Substitutions in an antibody Fv against a DUF192 domain-containing protein

The target was a DUF192 domain-containing protein from Acidobacteriota: MKVSVRNQTRNAVLGDAVEVADTSEKRRVGLLKHVRLEPGSGLWITPCESVHTFFMKFPIDLVYIDKKRKVRKVRNAVPAWRLSACLTAHSILELPAGTAKKTGTQAGDELLIETLS

The starting Fv, numbered sequentially along each chain, was: VH: EVQLLESGGGLVQPGGSLRLSCAASGFTFSSYDMSWVRQAPGKGLEWVSSIEDKLLATYYADSVKGRFTISRDNSKNTLYLQMNSLRAEDTAVYYCARADLFGMDGGNAGLVWGQGTTVTVSS VL: QAVLTQPASLSASPGASASLTCTLRSGIDVGFRIIYWYQQKPGSPPQYLLRYFVVPNKQQGSGVPSRFSGSKDASANAGILLISGLQSEDEADYYCMIIHDKQYVFGGGTKLTVL

Predicted complex (target, then binder):
Amino acid sequence: MKVSVRNQTRNAVLGDAVEVADTSEKRRVGLLKHVRLEPGSGLWITPCESVHTFFMKFPIDLVYIDKKRKVRKVRNAVPAWRLSACLTAHSILELPAGTAKKTGTQAGDELLIETLS
Amino acid sequence: EVQLLESGGGLVQPGGSLRLSCAASGFTFSSYDMSWVRQAPGKGLEWVSSIEDKLLATYYADSVKGRFTISRDNSKNTLYLQMNSLRAEDTAVYYCARADLFGMDGGNAGLVWGQGTTVTVSS
Amino acid sequence: QAVLTQPASLSASPGASASLTCTLRSGIDVGFRIIYWYQQKPGSPPQYLLRYFVVPNKQQGSGVPSRFSGSKDASANAGILLISGLQSEDEADYYCMIIHDKQYVFGGGTKLTVL
Repeated sequence: MKVSVRNQTRNAVLGDAVEVADTSEKRRVGLLKHVRLEPGSGLWITPCESVHTFFMKFPIDLVYIDKKRKVRKVRNAVPAWRLSACLTAHSILELPAGTAKKTGTQAGDELLIETLS
Repeated sequence: EVQLLESGGGLVQPGGSLRLSCAASGFTFSSYDMSWVRQAPGKGLEWVSSIEDKLLATYYADSVKGRFTISRDNSKNTLYLQMNSLRAEDTAVYYCARADLFGMDGGNAGLVWGQGTTVTVSS
Repeated sequence: QAVLTQPASLSASPGASASLTCTLRSGIDVGFRIIYWYQQKPGSPPQYLLRYFVVPNKQQGSGVPSRFSGSKDASANAGILLISGLQSEDEADYYCMIIHDKQYVFGGGTKLTVL
């Protein structure tokens, strides 16, 4: 399943082909089979409060959001072999490195997540 | 050097109130969630409350909900705990703790603790 | 039912290894939790030792010897703190912690005695 993710506060698109990881297996796998993320792609892991980048082949942006799709924290360009958690998050967006910086995405911003077609 | 300096502890009767403060230095205070953790004499660690870095969401242990209020002033680098309707079982050392669950400080990816302030609730 | 269960005490000889367990309540899968470990010596605040998720990682606490390591036992639903080459200064209380239901949850602690 794919979704579009829009930052309504900044009037910007974070991704238009973001995959959803909503099962235990999808959450365990994450992006480990990827060699990169294309612009507009990403992974929305839900429910999720913690992620790791062990064995990753590229850096990513981490955007932590709550149940109401408000951004709680942003981690820019997280390199491989890191461990990250957010107490206040319900789910996590993994996006191409630089996406949050380009869109000005920060804590407090409100996102719209919609199923495609 | 990260420093967390708690104050405001003391002796108080049941039903009384105290306000704890924690002065923070050596790091960007507004970028970290903050917590209070307590330890009763001879007992283990008990999380009390946490407050988010920027949006200020608050969370409480069931044992203190409705009686304690956590707050912070990012302009003063200070964390607070207002404790009302105190009970004997609230007697403990209260630690201020910085939460670095992101691992922003690669050597201290966890709670970083102050020295504690003692609260004694006794007749 | 406690969220995290640790044995109250453990004794081991100098030079031996100690394996400290932190068992999660049924219904909370250890595989999806970061396990944080803290050491506390008498009269002092706790200090962060290390955390563990799926592989050993290099984000150990400042000054923590490499003889401290973390792991998990999935069949026991438990986090493990291993201390090898025990020294007298390792005698302390050890606490595990997880994030659960928007809270930091501590185990009851294990008093390690080195004799």

All structures and effects on binding here are a model's predictions, plausible perhaps, but never measured.

The first round combined heavy Tyr59Asn in CDR-H2 with light Arg51Tyr in the framework, and predicted affinity was far lower. Heavy Tyr59 had rested against target Thr88, while light Arg51 had lain against target Leu83 and hydrogen-bonded to its backbone. The variant could not be placed reliably on the target, and neither substitution could be blamed alone.

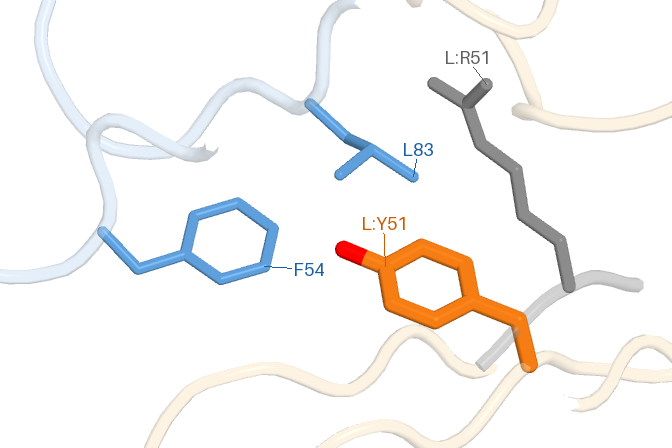
Light Arg51Tyr near target Phe54 and Leu83, with the old side chain gray, the new one orange and target residues blue. Dashes in these pictures mark polar contacts in a single prediction; a bond that most other predictions lack is treated as absent in the text.

Light Arg51His, again made in the starting design, gave a poorer predicted binder. Its contacts were uncertain, but the shorter histidine may have been unable to reach the backbone of target Leu83 as arginine had.

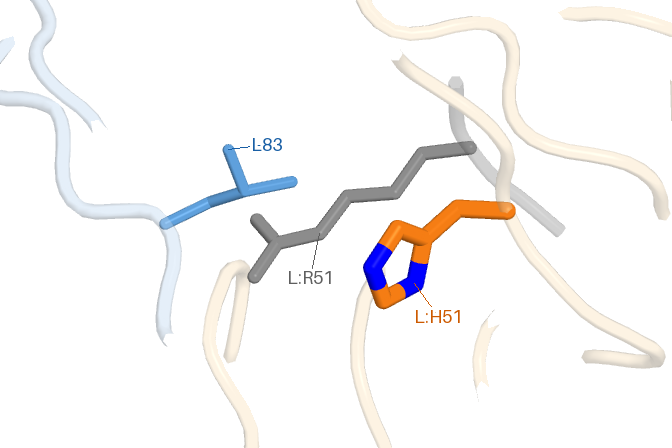
Light Arg51His beside target Leu83.

Heavy Leu55Ser in CDR-H2 came out far behind in the prediction. Leucine had covered target Ala107 and Gly108, small residues that let a nonpolar side chain approach closely. No dependable complex emerged for serine, which probably offered too little surface to cover them.

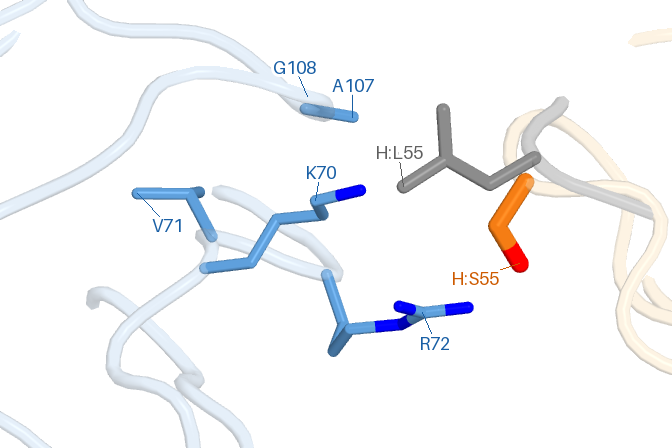
Heavy Leu55Ser, overlaid on the earlier design's pose, with target Lys70, Val71, Arg72, Ala107 and Gly108.

In CDR-L1, light Asp29Ile was expected to reduce affinity. The aspartate had formed a salt bridge with Arg28 on a target helix. Isoleucine has no charge to offer, a likely reason for the decline, although its own placement was unresolved.

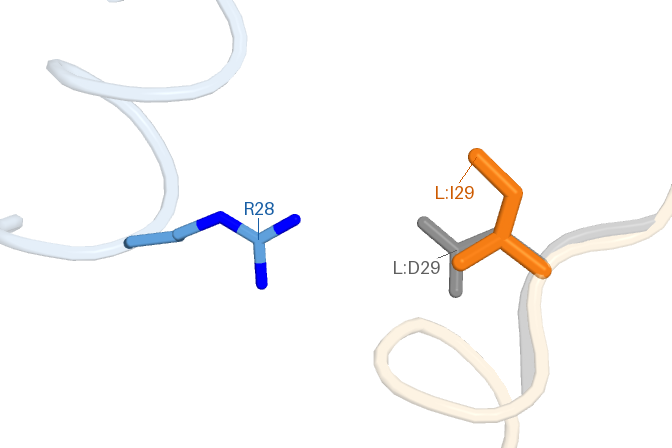
Light Asp29Ile, overlaid on the earlier design's pose, with target Arg28.

The fifth round tried heavy Leu55Ile, and predicted affinity fell sharply. Isoleucine matches leucine in size but branches closer to the backbone, which may have fitted target Ala107 and Gly108 less well in this design. There was no trustworthy structure against which to check that idea.

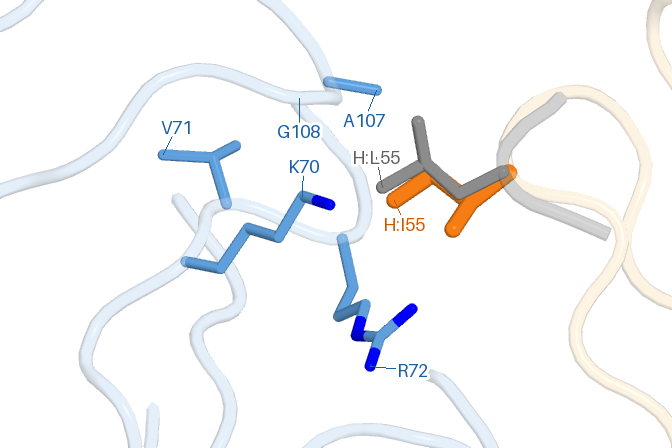
Heavy Leu55Ile among target Lys70, Val71, Arg72, Ala107 and Gly108.

Light Gln103Phe in CDR-L3 was expected to hurt. Glutamine had only grazed target Leu87, and the position of the new ring was uncertain, so the contacts did not explain the result.

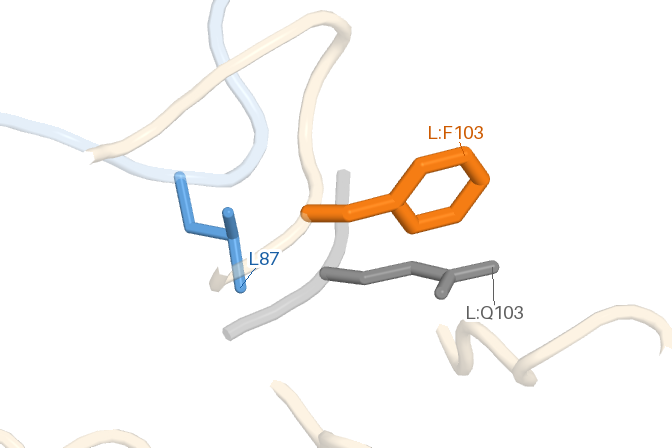
Light Gln103Phe near target Leu87.

With heavy Glu52Asp in CDR-H2, the Fv was a much poorer predicted binder. Glutamate had formed a salt bridge with target Arg72 while both touching and hydrogen-bonding to target Thr88. The variant's binding mode was unclear, but aspartate keeps the charge and is one carbon shorter, suggesting that reach mattered.

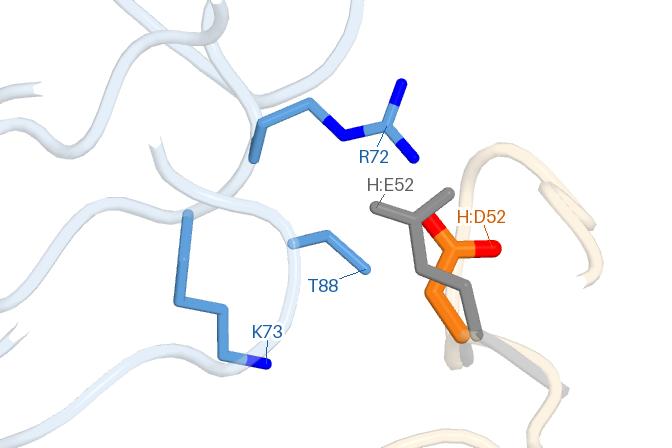
Heavy Glu52Asp with target Arg72, Lys73 and Thr88.

Light Phe53Ile in CDR-L2 lowered predicted affinity greatly. The ring had lain against His52 and Leu83, both on target strands. Isoleucine could not be positioned with confidence; though hydrophobic, it perhaps lacked the broad, flat face this surface suited.

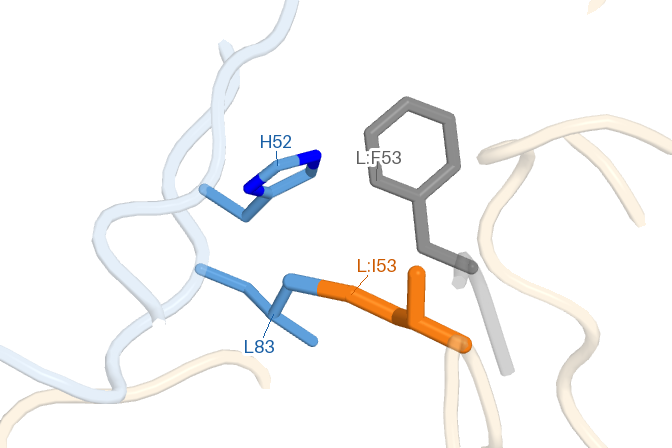
Light Phe53Ile beside target His52 and Leu83.

Heavy Leu55Met finished far behind in the prediction, leaving the start as the best design so far. The model settled on no reliable arrangement for the flexible methionine. Taken with serine and isoleucine, this suggested that leucine's shape over target Ala107 and Gly108 counted in this background, beyond its nonpolar character.

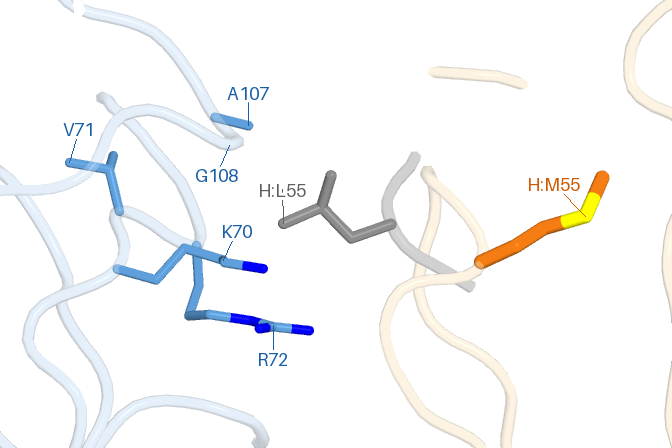
Heavy Leu55Met, overlaid on the earlier design's pose, with target Lys70, Val71, Arg72, Ala107 and Gly108.

The tenth round tried light Asn57Thr in CDR-L2, and predicted affinity was far higher. Asparagine had scarcely met target Leu83, whereas threonine nestled against target Phe54 and Trp81. Its methyl group plausibly suited these aromatic rings better than a polar amide did. Elsewhere, heavy Leu101 gained contact with target Cys86, and heavy Phe102 gained packing and a backbone hydrogen bond with target Arg82, while light Lys102 lost its hydrogen bond to the backbone of target Thr88. This variant became the best design so far and the basis for comparison.

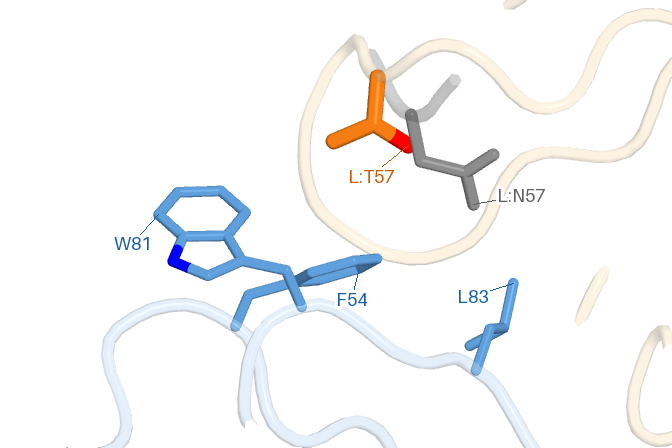
Light Asn57Thr with target Phe54, Trp81 and Leu83.

Heavy Asp33Ser in CDR-H1 was expected to reduce affinity substantially. Aspartate had paired with the positive charge of target Lys73. The new complex was uncertain, but a small neutral serine could not keep that salt bridge, which probably explained the loss.

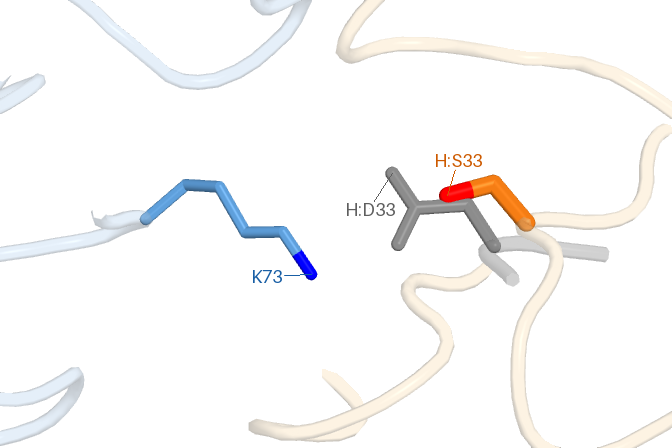
Heavy Asp33Ser beside target Lys73.

Light Ile99Leu in CDR-L3 produced a far poorer predicted binder. Isoleucine had touched target Glu49 and Leu87, and leucine kept only Leu87. Heavy Leu101 also lost contact with target Cys86, and heavy Phe102 and Gly103 lost backbone hydrogen bonds to target Arg82. Moving one branch point apparently disturbed the fit of CDR-H3 as well.

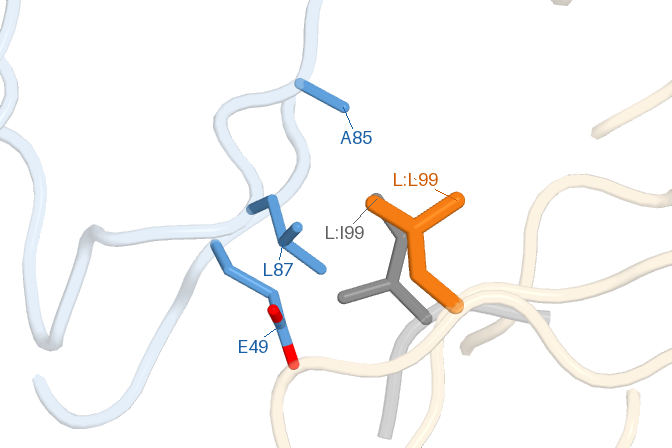
Light Ile99Leu with target Glu49, Ala85 and Leu87.

Predicted affinity dropped steeply with heavy Glu52Arg. No convincing structure resulted, but the substitution put a positive charge where glutamate had paired with target Arg72, presumably causing repulsion. Together with the aspartate variant, it pointed to a need for both negative charge and the length of glutamate.

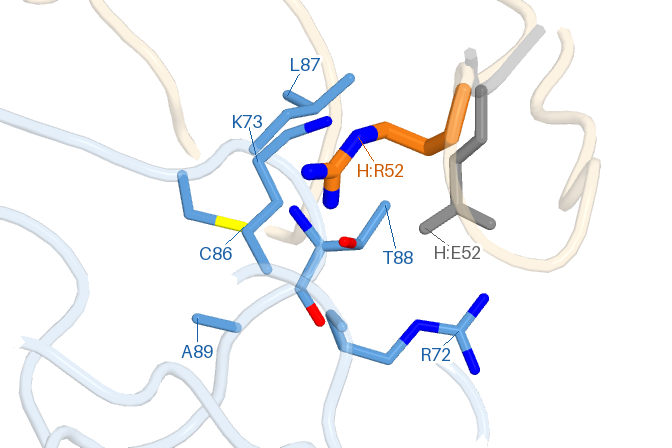
Heavy Glu52Arg, overlaid on the earlier design's pose, with target Arg72, Lys73, Cys86, Leu87, Thr88 and Ala89.

The next round paired heavy Tyr59His with light Phe53Pro and was expected to hurt badly. Heavy Tyr59 had leaned on target Thr88, and light Phe53 by now spanned target Ser50, Val51, His52 and Leu83. Proline would probably cover less of that surface and might reshape the loop, but the new contacts were unknown and the two effects could not be separated.

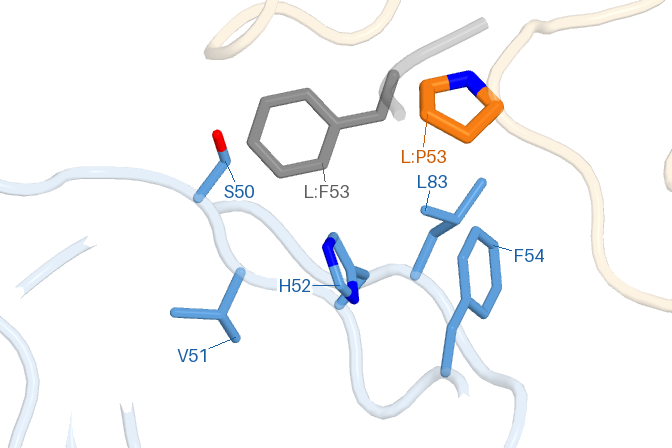
Light Phe53Pro with target Ser50, Val51, His52, Phe54 and Leu83.

Heavy Phe102Asp in CDR-H3 came out ahead in the prediction. Phenylalanine had packed against target Arg75, Val78, Arg82 and Ser84, with a backbone hydrogen bond to Arg82. Aspartate stayed against Arg75 and Ser84, adding a salt bridge to the former and hydrogen bonds to the latter and to the backbone of target Ala85. These polar pairings seemed to outweigh the lost contacts, which also included backbone hydrogen bonds from heavy Leu101 to target Ala85 and from heavy Gly103 to target Arg82. The substitution was carried forward.

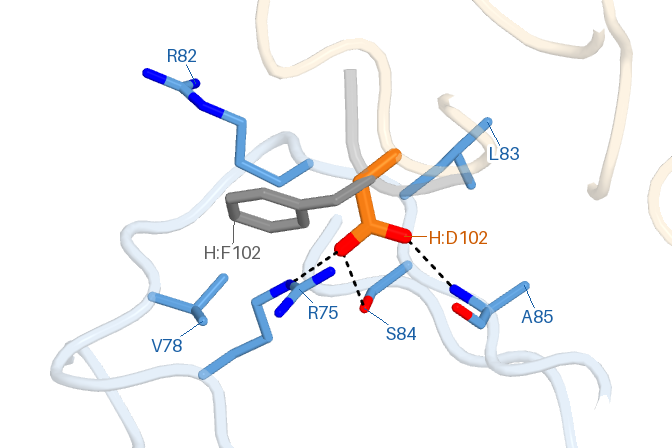
Heavy Phe102Asp among target Arg75, Val78, Arg82, Leu83, Ser84 and Ala85.

Together, heavy Ala57Asp in CDR-H2 and light Arg33Lys in CDR-L1 were expected to enhance affinity. Alanine had hardly reached target Arg72, whereas aspartate formed a salt bridge with it, and heavy Leu55 now touched it too. Light Lys33 preserved the salt bridge that arginine had made with target Glu49. The added charge pair was a plausible contributor, but neither substitution was tested alone. Both joined the best design so far.

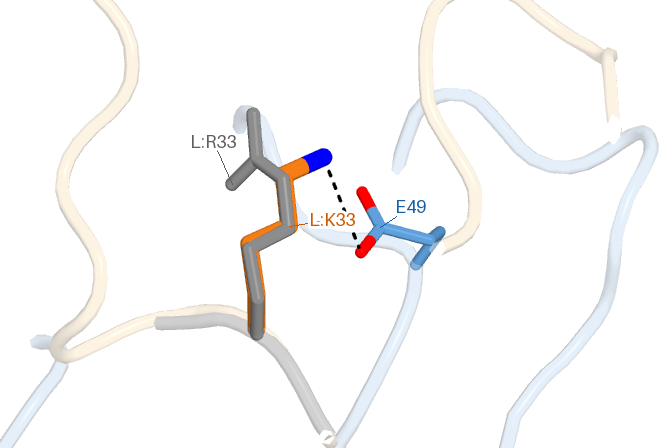
Light Arg33Lys beside target Glu49.

Heavy Leu55Ile with light Thr57Val left predicted affinity about the same. Heavy Ile55 retained the contacts with target Arg72, Ala107 and Gly108, and light Val57 those with target Phe54 and Trp81. Valine resembles threonine without the hydroxyl, hinting that packing mattered most there. Heavy Leu55Ile had been very costly earlier, so either the changed background tolerated it or valine offset it. Neither substitution was kept.

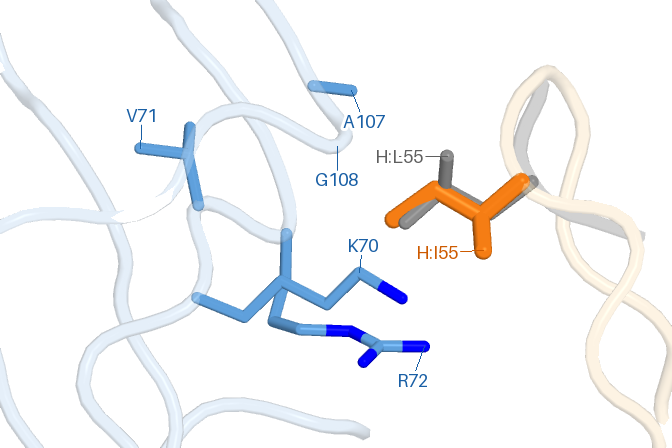
Heavy Leu55Ile with target Lys70, Val71, Arg72, Ala107 and Gly108.

The best design overall, a far better predicted binder than the start and one with a confidently modelled interface, carried heavy Ala57Asp and Phe102Asp with light Arg33Lys and Asn57Thr: VH: EVQLLESGGGLVQPGGSLRLSCAASGFTFSSYDMSWVRQAPGKGLEWVSSIEDKLLDTYYADSVKGRFTISRDNSKNTLYLQMNSLRAEDTAVYYCARADLDGMDGGNAGLVWGQGTTVTVSS VL: QAVLTQPASLSASPGASASLTCTLRSGIDVGFKIIYWYQQKPGSPPQYLLRYFVVPTKQQGSGVPSRFSGSKDASANAGILLISGLQSEDEADYYCMIIHDKQYVFGGGTKLTVL

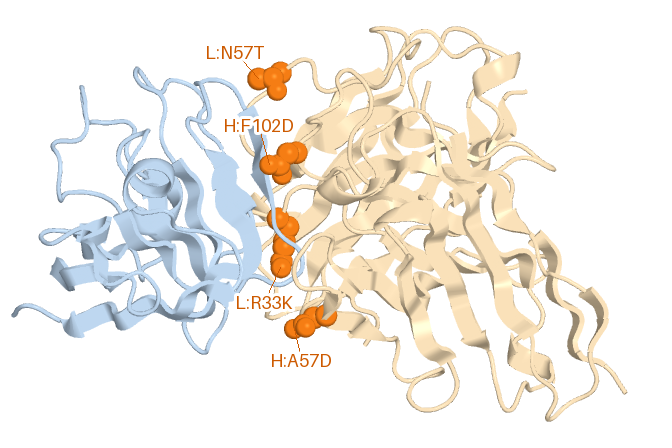
The whole final complex, with the target pale blue, the binder pale orange and side chains that differ from the start as orange spheres.

The predictions favored acidic side chains facing the target's basic ones: heavy Asp33 and Asp53 at target Lys73, heavy Glu52 and Asp57 at target Arg72, heavy Asp102 at target Arg75, and light Asp29 at target Arg28. Of these, heavy Asp53 was never varied and heavy Asp57 was tested only in a pair. Elsewhere they favored close packing, with an aromatic ring at light 53 against target His52 and Leu83, a small branched residue such as threonine at light 57 against target Phe54 and Trp81, and isoleucine at light 99 against target Glu49 and Leu87. Leucine was the safest choice at heavy 55, as were arginine at light 51 and glutamine at light 103. They argued against removing, shortening or reversing the acidic partners in salt bridges, and against assuming that nonpolar side chains of similar size are interchangeable.